Scientist: Which surface of the target, a PEP-CTERM protein-sorting domain-containing protein from Pseudomonadota, does this nanobody cover? Here are the sequences.

Target: MNKKLSVLGAAALAFSVNAEAAFVDLFTEVGFVEDNTADSTAVTATQNNIASIIGGFRDISVSLITDTNPGPNNAVSLDINSGVLNFSNDNGSGGEGLVQWNGQAGIQDLSVAGGFGLGLNAYDLGSKFSYTVLSLDLTQFDFTIEAYTDENTFTRVRLVTTSPGTEVINFADLENAALCGTSFGPILSVECGSSGNVNMSNLGALQSRLNINGAQVAVDLSIGPITTVPEPSVIGLVGMGLLAAGFAGKRRSNQGAFQA

Starting nanobody: QVQLVESGGGLVQAGGSLRLSCAASGSIFRQNTMGWYRQAPGKQRELVAAIDPFGDTNYADSVKGRFTLSRDNAKNTVYLQMNSLKPEDTAVYYCNVRIINQYWGQGTQVTVSS

The predicted pose of the binder on its target:
């Protein structure tokens, strides 16, 4: 937006783009949990930073489930530092990791009311999630991407990844009831709440489950920042030119596997 | 508050079958791994079978091929079909859900007479 535009330019600038780096989590706020006992208790932690985490709070959890050689060196961990989330399982160890963004301090049971504190319209941040798998030490890895309005109104996608790469998840696909109950290609399942799909205009929580139920042992996975991809604003851009051309170029390169 | 409603235990002769049921609220049922553990007198509680929210199952080696865990999404219930029962299967069977921690039903007795 150029300030040389008179009155209209000023108004457009108010909503320009807000192409600010909209994010779910930049992974710059340090976090760590580790569990080396296969008991009933998960190890949880919360991190808080409104400048880098959607809703200000990230809640993380690990549970060691499979442990063929118990001891302090057989553990599952989540380690978030320097723009990277590392999910690690020692040899013989299979644990589940959980990352939750619920707008509140403390991991919540999203199966009941009370854990849906984001309270935001995700379309104000963009129209897609984007994330990059930086490294993976297995031939395939199953995980979820889960978006909730409440405990009965949600969309959960179970995916398989077989190699590093950047992925995109369209908000509109999360809201598409025709995808509920389907599986195809890398999408193992799309599950929707009993009251319907997530309403991304009223997003209460996001969650990812890594290595569901500890099914794989010795998994190591690294993921880069999770961001949103803005759509160019028609209002500000049409009258003015512009375009955030850099954003448009980046958006064209998205390669999400999720499709109708 | 997590509530699990178990049923279906009882006495059966060796070689027989029983079907255990466990119902949960719809959101708990749809979102979490559920399953069954068992505990014989003087023994530790051990996993029997689990089914994740996406329908994938995991069985203890001692029951593979004899027990089948399944889900009924309309009734928010998991079932453990136990066939070819042996006296060694005698135990209290506990429904289980893993949310952040594990939660347990009250237990149902299964007794297999020789």
């Amino acid at each position: 937006m150029n300030k040389k535009l008179s009155v209209l330019g000023a108004a457009a600038l108010a909503f320009s783009v807000n192409a600010e780096a909209a994010f779910v989590d930049l992974f710059t706020e340090v976090g760590f949990v580790e569990d080396n006992t296969a008991d009933s208790t998960a190890v949880t932690a919360t991190q808080n930073n409104i400048a880098s985490i959607i809703g200000g709070f990230r809640d993380i959890s690990v549970s060691l489930i499979t442990d063929t050689n118990p001891g302090p060196n057989n553990a599952v961990s989540l380690d978030i530092n320097s723009g990277v989330l590392n999910f690690s399982n020692d040899n013989g160890s299979g644990g589940e990791g959980l990352v939750q963004w619920n707008g509140q301090a403390g991991i919540q049971d999203l199966s009941v009311a009370g854990g849906f504190g984001l309270g935001l319209n995700a379309y104000d941040l963009g129209s897609k999630f984007s994330y990059t798998v930086l490294s993976l030490d297995l031939t395939q890895f199953d995980f979820t991407i889960e978006a909730y309005t409440d405990e009965n109104t949600f969309t959960r996608v179970r995916l398989v990844t077989t190699s590093p790469g950047t992925e995109v998840i369209n908000f509109a696909d999360l809201e598409n009831a025709a995808l509920c109950g389907t599986s195809f290609g890398p999408i193992l399942s799309v599950e929707c709440g009993s009251s319907g799909n997530v309403n991304m205009s009223n997003l209460g929580a996001l969650q990812s489950r890594l290595n569901i139920n500890g099914a794989q042992v010795a998994v190591d996975l690294s993921i880069g920042p999770i961001t949103t991809v803005p759509e160019p604003s028609v209002i500000g851009l049409v009258g003015m030119g512009l375009l955030a051309a850099g954003f448009a170029g980046k958006r064209r390169s998205n390669q999400g596997a999720f499709q109708a | 508050q997590v509530q699990l409603v178990e049923s279906g235990g009882g006495l059966v002769q060796a070689g027989g079958s029983l079907r255990l049921s466990c119902a949960a609220s719809g959101s708990i049922f749809r979102q979490n791994t559920m399953g069954w553990y068992r505990q014989a007198p003087g023994k530790q509680r051990e996993l029997v079978a689990a089914i994740d929210p996406f329908g994938d199952t995991n069985y203890a080696d001692s029951v593979k091929g004899r027990f089948t865990l399944s889900r009924d999404n309309a009734k928010n219930t998991v079932y453990l079909q136990m066939n070819s029962l042996k006296p060694e299967d005698t135990a209290v069977y506990y429904c289980n859900v893993r949310i952040i921690n594990q939660y347990w039903g009250q237990g149902t007795q299964v007794t297999v007479s020789s």

Colleague: A patch of strands and neighboring loops. CDR1 lies against the target's Ser111, Phe154 and Arg156, CDR2 against Arg158 and Ile212, and CDR3 against Ser40, Ile65 and Ile107 to Asp109. Numbering is sequential along each chain. All structures and binding changes here are predicted, not measured in the lab.

Scientist: What does Thr33Val + Ala50Ser + Asp56Gln do to the nanobody?

Colleague: Thr33 and Ala50 graze the target's Asn213, and Asp56 forms a salt bridge with its Arg158. The variant ranks worse than the start and has no reliable pose. Losing the bridge may contribute, but the mutations cannot be separated.

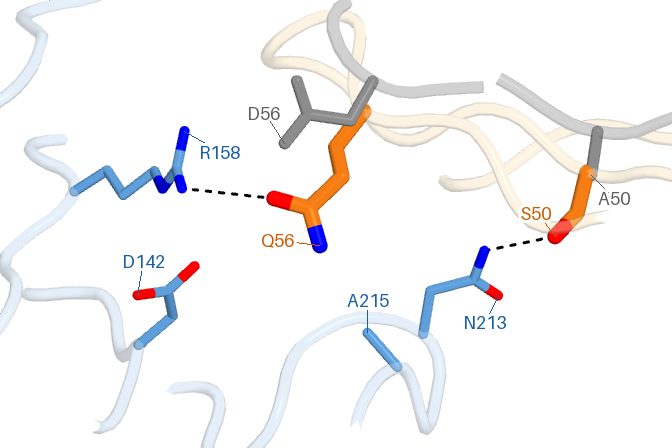
Asp56Gln and Ala50Ser near Arg158 and Asn213, with old side chains gray, new ones orange and target residues blue. Each close-up shows one of several predicted models, with close polar atoms joined by dashes; a bond that most other predictions lack is treated as absent in the text.

Scientist: And Ile28Gln, in CDR1?

Colleague: Ile28 only brushes the target's Ser111 and Val112. This variant ranks better and becomes the best design so far. Gln28 hydrogen-bonds to the target's Asn152, which may outweigh contacts lost by the binder's Arg30 and Gln31.

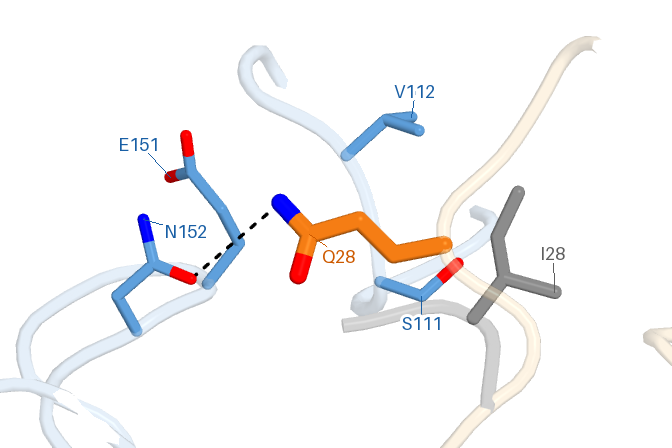
Ile28Gln beside the target's Ser111, Val112 and Asn152.

Scientist: What about Gln31Arg?

Colleague: Gln31 rests against the target's Ser111, Phe154 and Arg156 and hydrogen-bonds to the Glu151 backbone. The mutation is predicted to be strongly deleterious and is dropped. No dependable pose emerges; perhaps this arrangement cannot accommodate another positive charge beside Arg156.

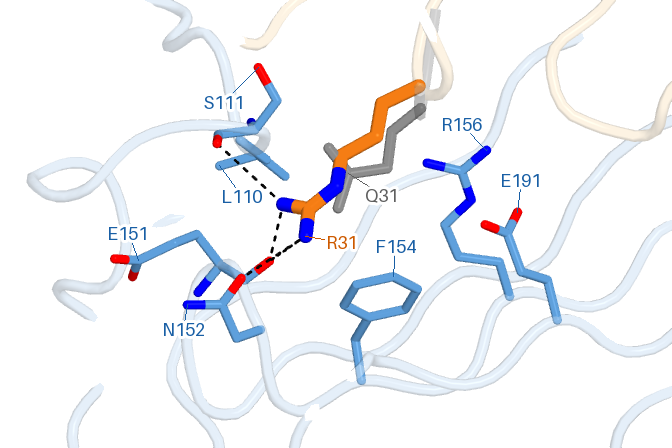
Gln31Arg among the target's Glu151, Phe154 and Arg156.

Scientist: How does Ser27Tyr + Arg30Met + Arg98Trp fare?

Colleague: Ser27 hydrogen-bonds to the target's Asp109 and Ser111, Arg30 to Ser194, and Arg98 to Ser63 and Asn213 while touching Ile65. The variant ranks far worse, with no trustworthy pose. Trading these polar partners for aromatic or greasy side chains plausibly costs hydrogen bonds.

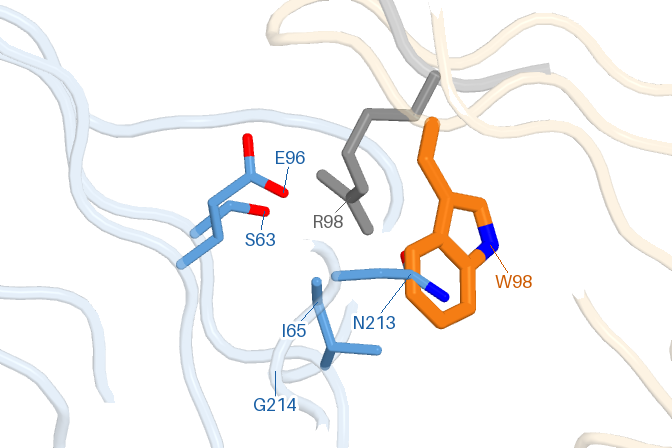
Arg98Trp, laid onto the earlier pose, near the target's Ser63, Ile65 and Asn213.

Scientist: And Gln31Arg + Asp56Pro + Ile100Val?

Colleague: Gln31 sits as before, Asp56 pairs with the target's Arg158, and Ile100 lies along Ile107 to Asp109. The combination ranks better and is carried forward.

The pose shifts. Arg31 hydrogen-bonds to the target's Leu110 and Glu151 backbones, despite being near Arg156. Pro56 nestles against Ile212 and Ala215, its backbone bonding to Asn213, and Val100 keeps the old contacts. The binder's Asp52 swaps its salt bridge from Arg158 to Arg209, and its Asn58 bonds to Thr66. Since Gln31Arg alone ranks far worse, arginine probably depends on its companions, though no single mutation earns the credit.

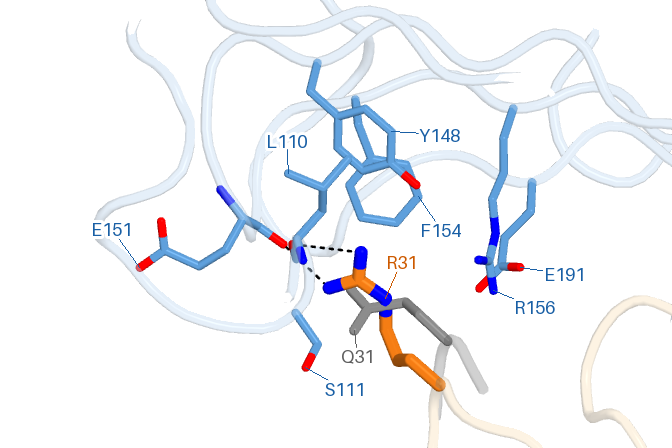
Gln31Arg with the target's Leu110, Glu151, Phe154 and Arg156.

Scientist: What happens with Gly55Arg + Asn96Met + Arg98Ile?

Colleague: Gly55 skims the target's Arg158 and Ile212, Asn96 skims Ser40, and Arg98 now forms a salt bridge with the target's Glu96. Together the mutations are predicted to be strongly deleterious, and the pose is uncertain. Removing that bridge or adding positive charge near Arg158 could be responsible.

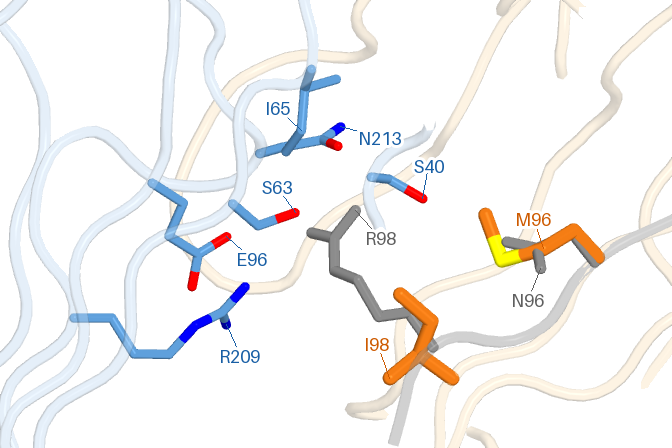
Arg98Ile and Asn96Met, laid onto the earlier pose, near the target's Ser40, Ile65 and Glu96.

Scientist: And Arg31Tyr + Gly55Arg + Thr57Tyr?

Colleague: Arg31 holds the target's Leu110 and Glu151 backbones, while Gly55 and Thr57 lie lightly by Arg158 and Asn213, respectively. This ranks far worse, without a credible pose. Gly55Arg recurs, making it a suspect, but tyrosine may also fail to replace Arg31's bonds.

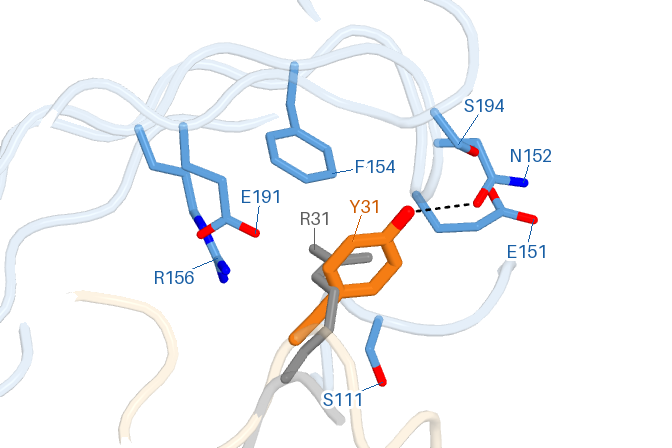
Arg31Tyr near the target's Glu151, Phe154 and Arg156.

Scientist: What of Asn58Gly, in CDR2?

Colleague: Asn58 hydrogen-bonds to the target's Thr66 and the backbones of Asn213 and Gly214. The variant ranks far worse and cannot be placed reliably. Glycine has no amide side chain to bridge those segments, so this is likely an anchor.

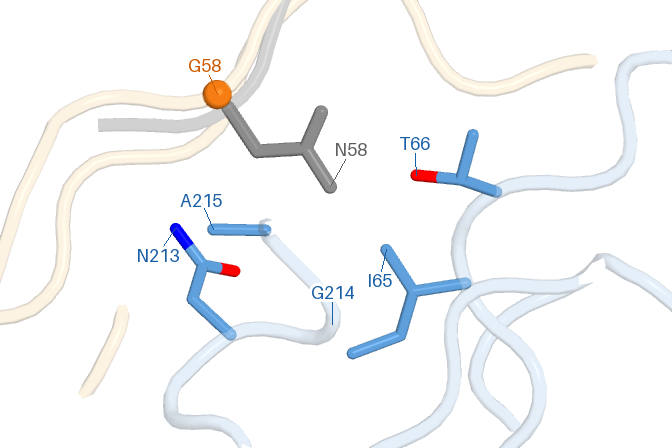
Asn58Gly, laid onto the earlier pose, by the target's Thr66, Asn213 and Gly214.

Scientist: And Ile99Ala, in CDR3?

Colleague: Ile99 presses against the target's Asp109. The mutation is predicted to be beneficial and joins the best design so far. Ala99 hardly reaches Asp109, while the binder's Thr33 gains a hydrogen bond to Arg209 and its Arg98 loses the Glu96 bridge. Less bulk beside a carboxylate may let the loops settle.

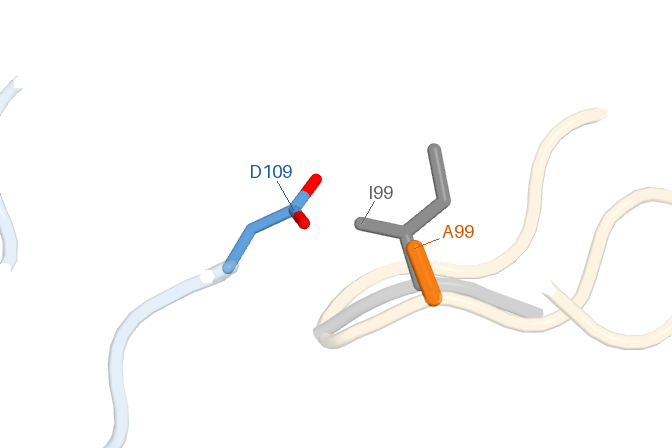
Ile99Ala beside the target's Asp109.

Scientist: How about Phe54Leu + Gly55Ser + Thr57Lys?

Colleague: Phe54 lies across the target's Thr144 and Arg156 to Arg158; Gly55 and Thr57 make only glancing contact. The variant ranks far worse, leaving no convincing pose. Leucine may cover those strands less well than a flat ring, although the other mutations could matter too.

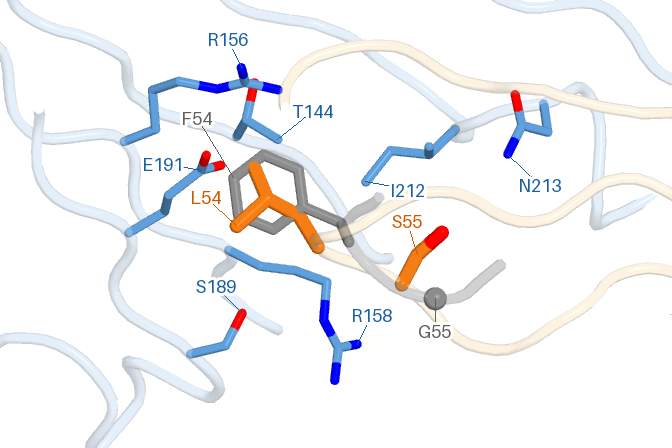
Phe54Leu and Gly55Ser near the target's Thr144, Arg156 and Arg158.

Scientist: And Pro56Glu?

Colleague: Pro56 sits against the target's Arg158 and Ile212, its backbone bonded to Asn213. Glutamate is predicted to be strongly deleterious, with no reliable pose. Although it could pair with Arg158, this arrangement seems to need proline's compact, rigid ring.

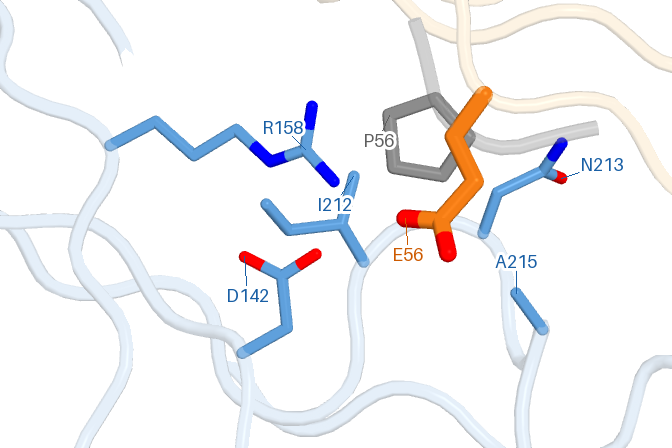
Pro56Glu, laid onto the earlier pose, near the target's Arg158, Ile212 and Asn213.

Scientist: What does Gln28Ile, restoring the starting residue, do?

Colleague: Gln28 now just leans on the target's Val112. The reversal ranks better and is kept. Ile28 makes little contact, but the binder's Tyr103 gains a hydrogen bond to Asp109 and its Phe54 regains contact with Glu191. Glutamine's advantage may have gone with its Asn152 bond; the local contacts do not explain isoleucine's gain.

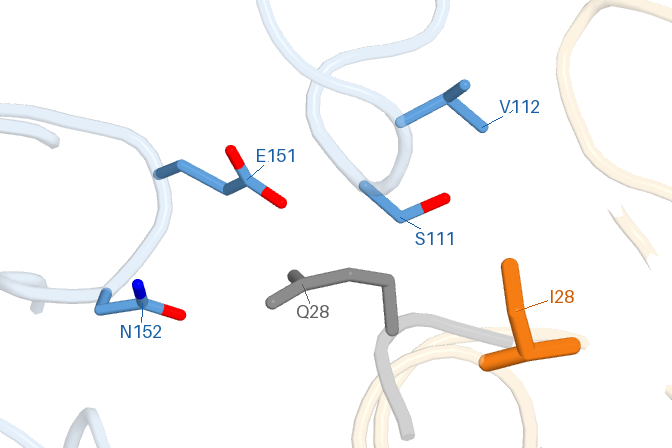
Gln28Ile near the target's Ser111 and Val112.

Scientist: And Ala99Tyr?

Colleague: Ala99 grazes the target's Asp109 and Ser111. The variant ranks worse, so alanine stays. Tyr99 touches Asp109 and hydrogen-bonds to Gln207, but the binder's Thr33, Val100 and Tyr103 lose contacts. As with isoleucine, bulk here seems to disturb other contacts.

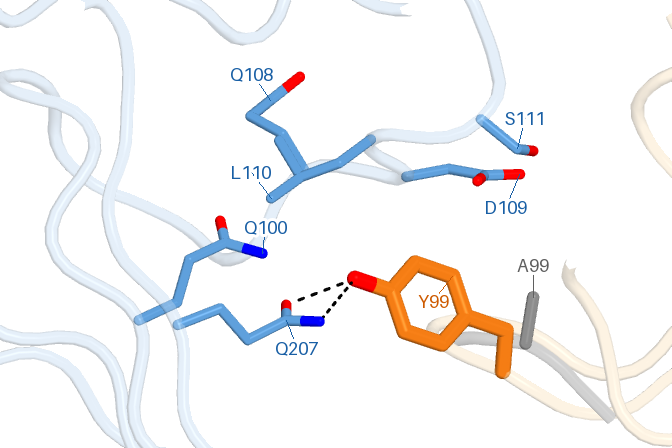
Ala99Tyr near the target's Asp109 and Gln207.

Scientist: What about Arg31Asn?

Colleague: Arg31 lies against the target's Ser111 and Phe154 and bonds to the Glu151 backbone. The mutation is predicted to be deleterious. Asn31 keeps Ser111 and hydrogen-bonds to Arg156, but is apparently too short for Phe154 and Glu151. In this pose, reach seems to outweigh charge repulsion.

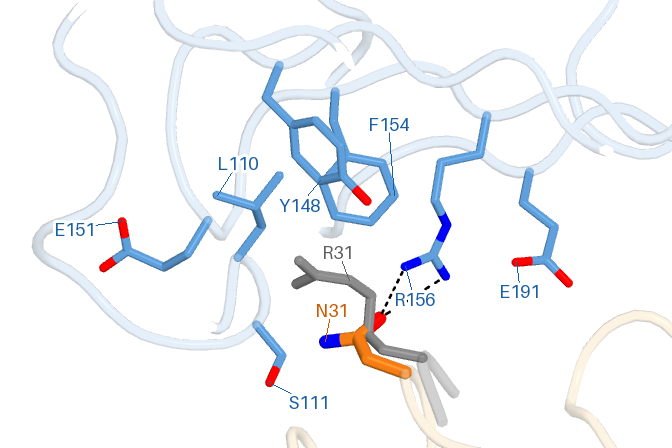
Arg31Asn among the target's Ser111, Glu151, Phe154 and Arg156.

Scientist: Which design comes out best overall?

Colleague: The one carrying Gln31Arg + Asp56Pro + Ile99Ala + Ile100Val. It ranks far better than the start, and its interface is confidently predicted.

Final nanobody: QVQLVESGGGLVQAGGSLRLSCAASGSIFRRNTMGWYRQAPGKQRELVAAIDPFGPTNYADSVKGRFTLSRDNAKNTVYLQMNSLKPEDTAVYYCNVRAVNQYWGQGTQVTVSS

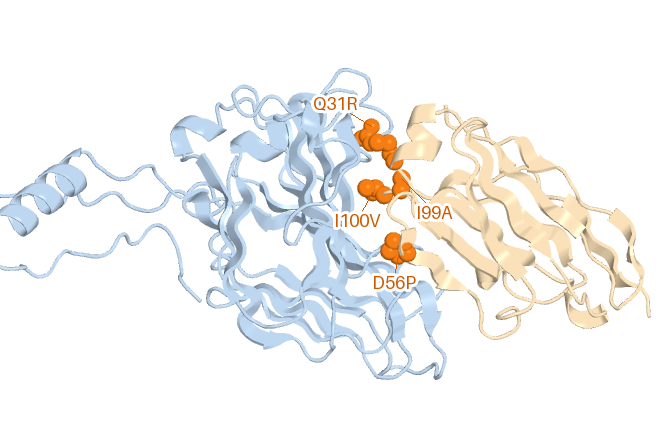
The final complex, with the target pale blue, the binder pale orange and side chains differing from the start as orange spheres.

Scientist: So what does this target want from a binder?

Colleague: In CDR2, the predictions favor an amide at 58 bridging the target's Thr66, Asn213 and Gly214, and proline at 56 against Ile212. The modelled interface also rests on an aromatic ring at 54 over the strands, an acid at 52 facing Arg209, and Arg98 by Ile65 and Asn213, though none is tested alone.

Elsewhere, they favor a small residue at 99, with Val100 along the target's Ile107 to Asp109, and a long polar side chain at 31 reaching Glu151; arginine there is favored only alongside Pro56 and Val100. They argue against bulk at 99, shortening 31, stripping the side chain from 58, glutamate at 56 and, less certainly, replacing Gly55.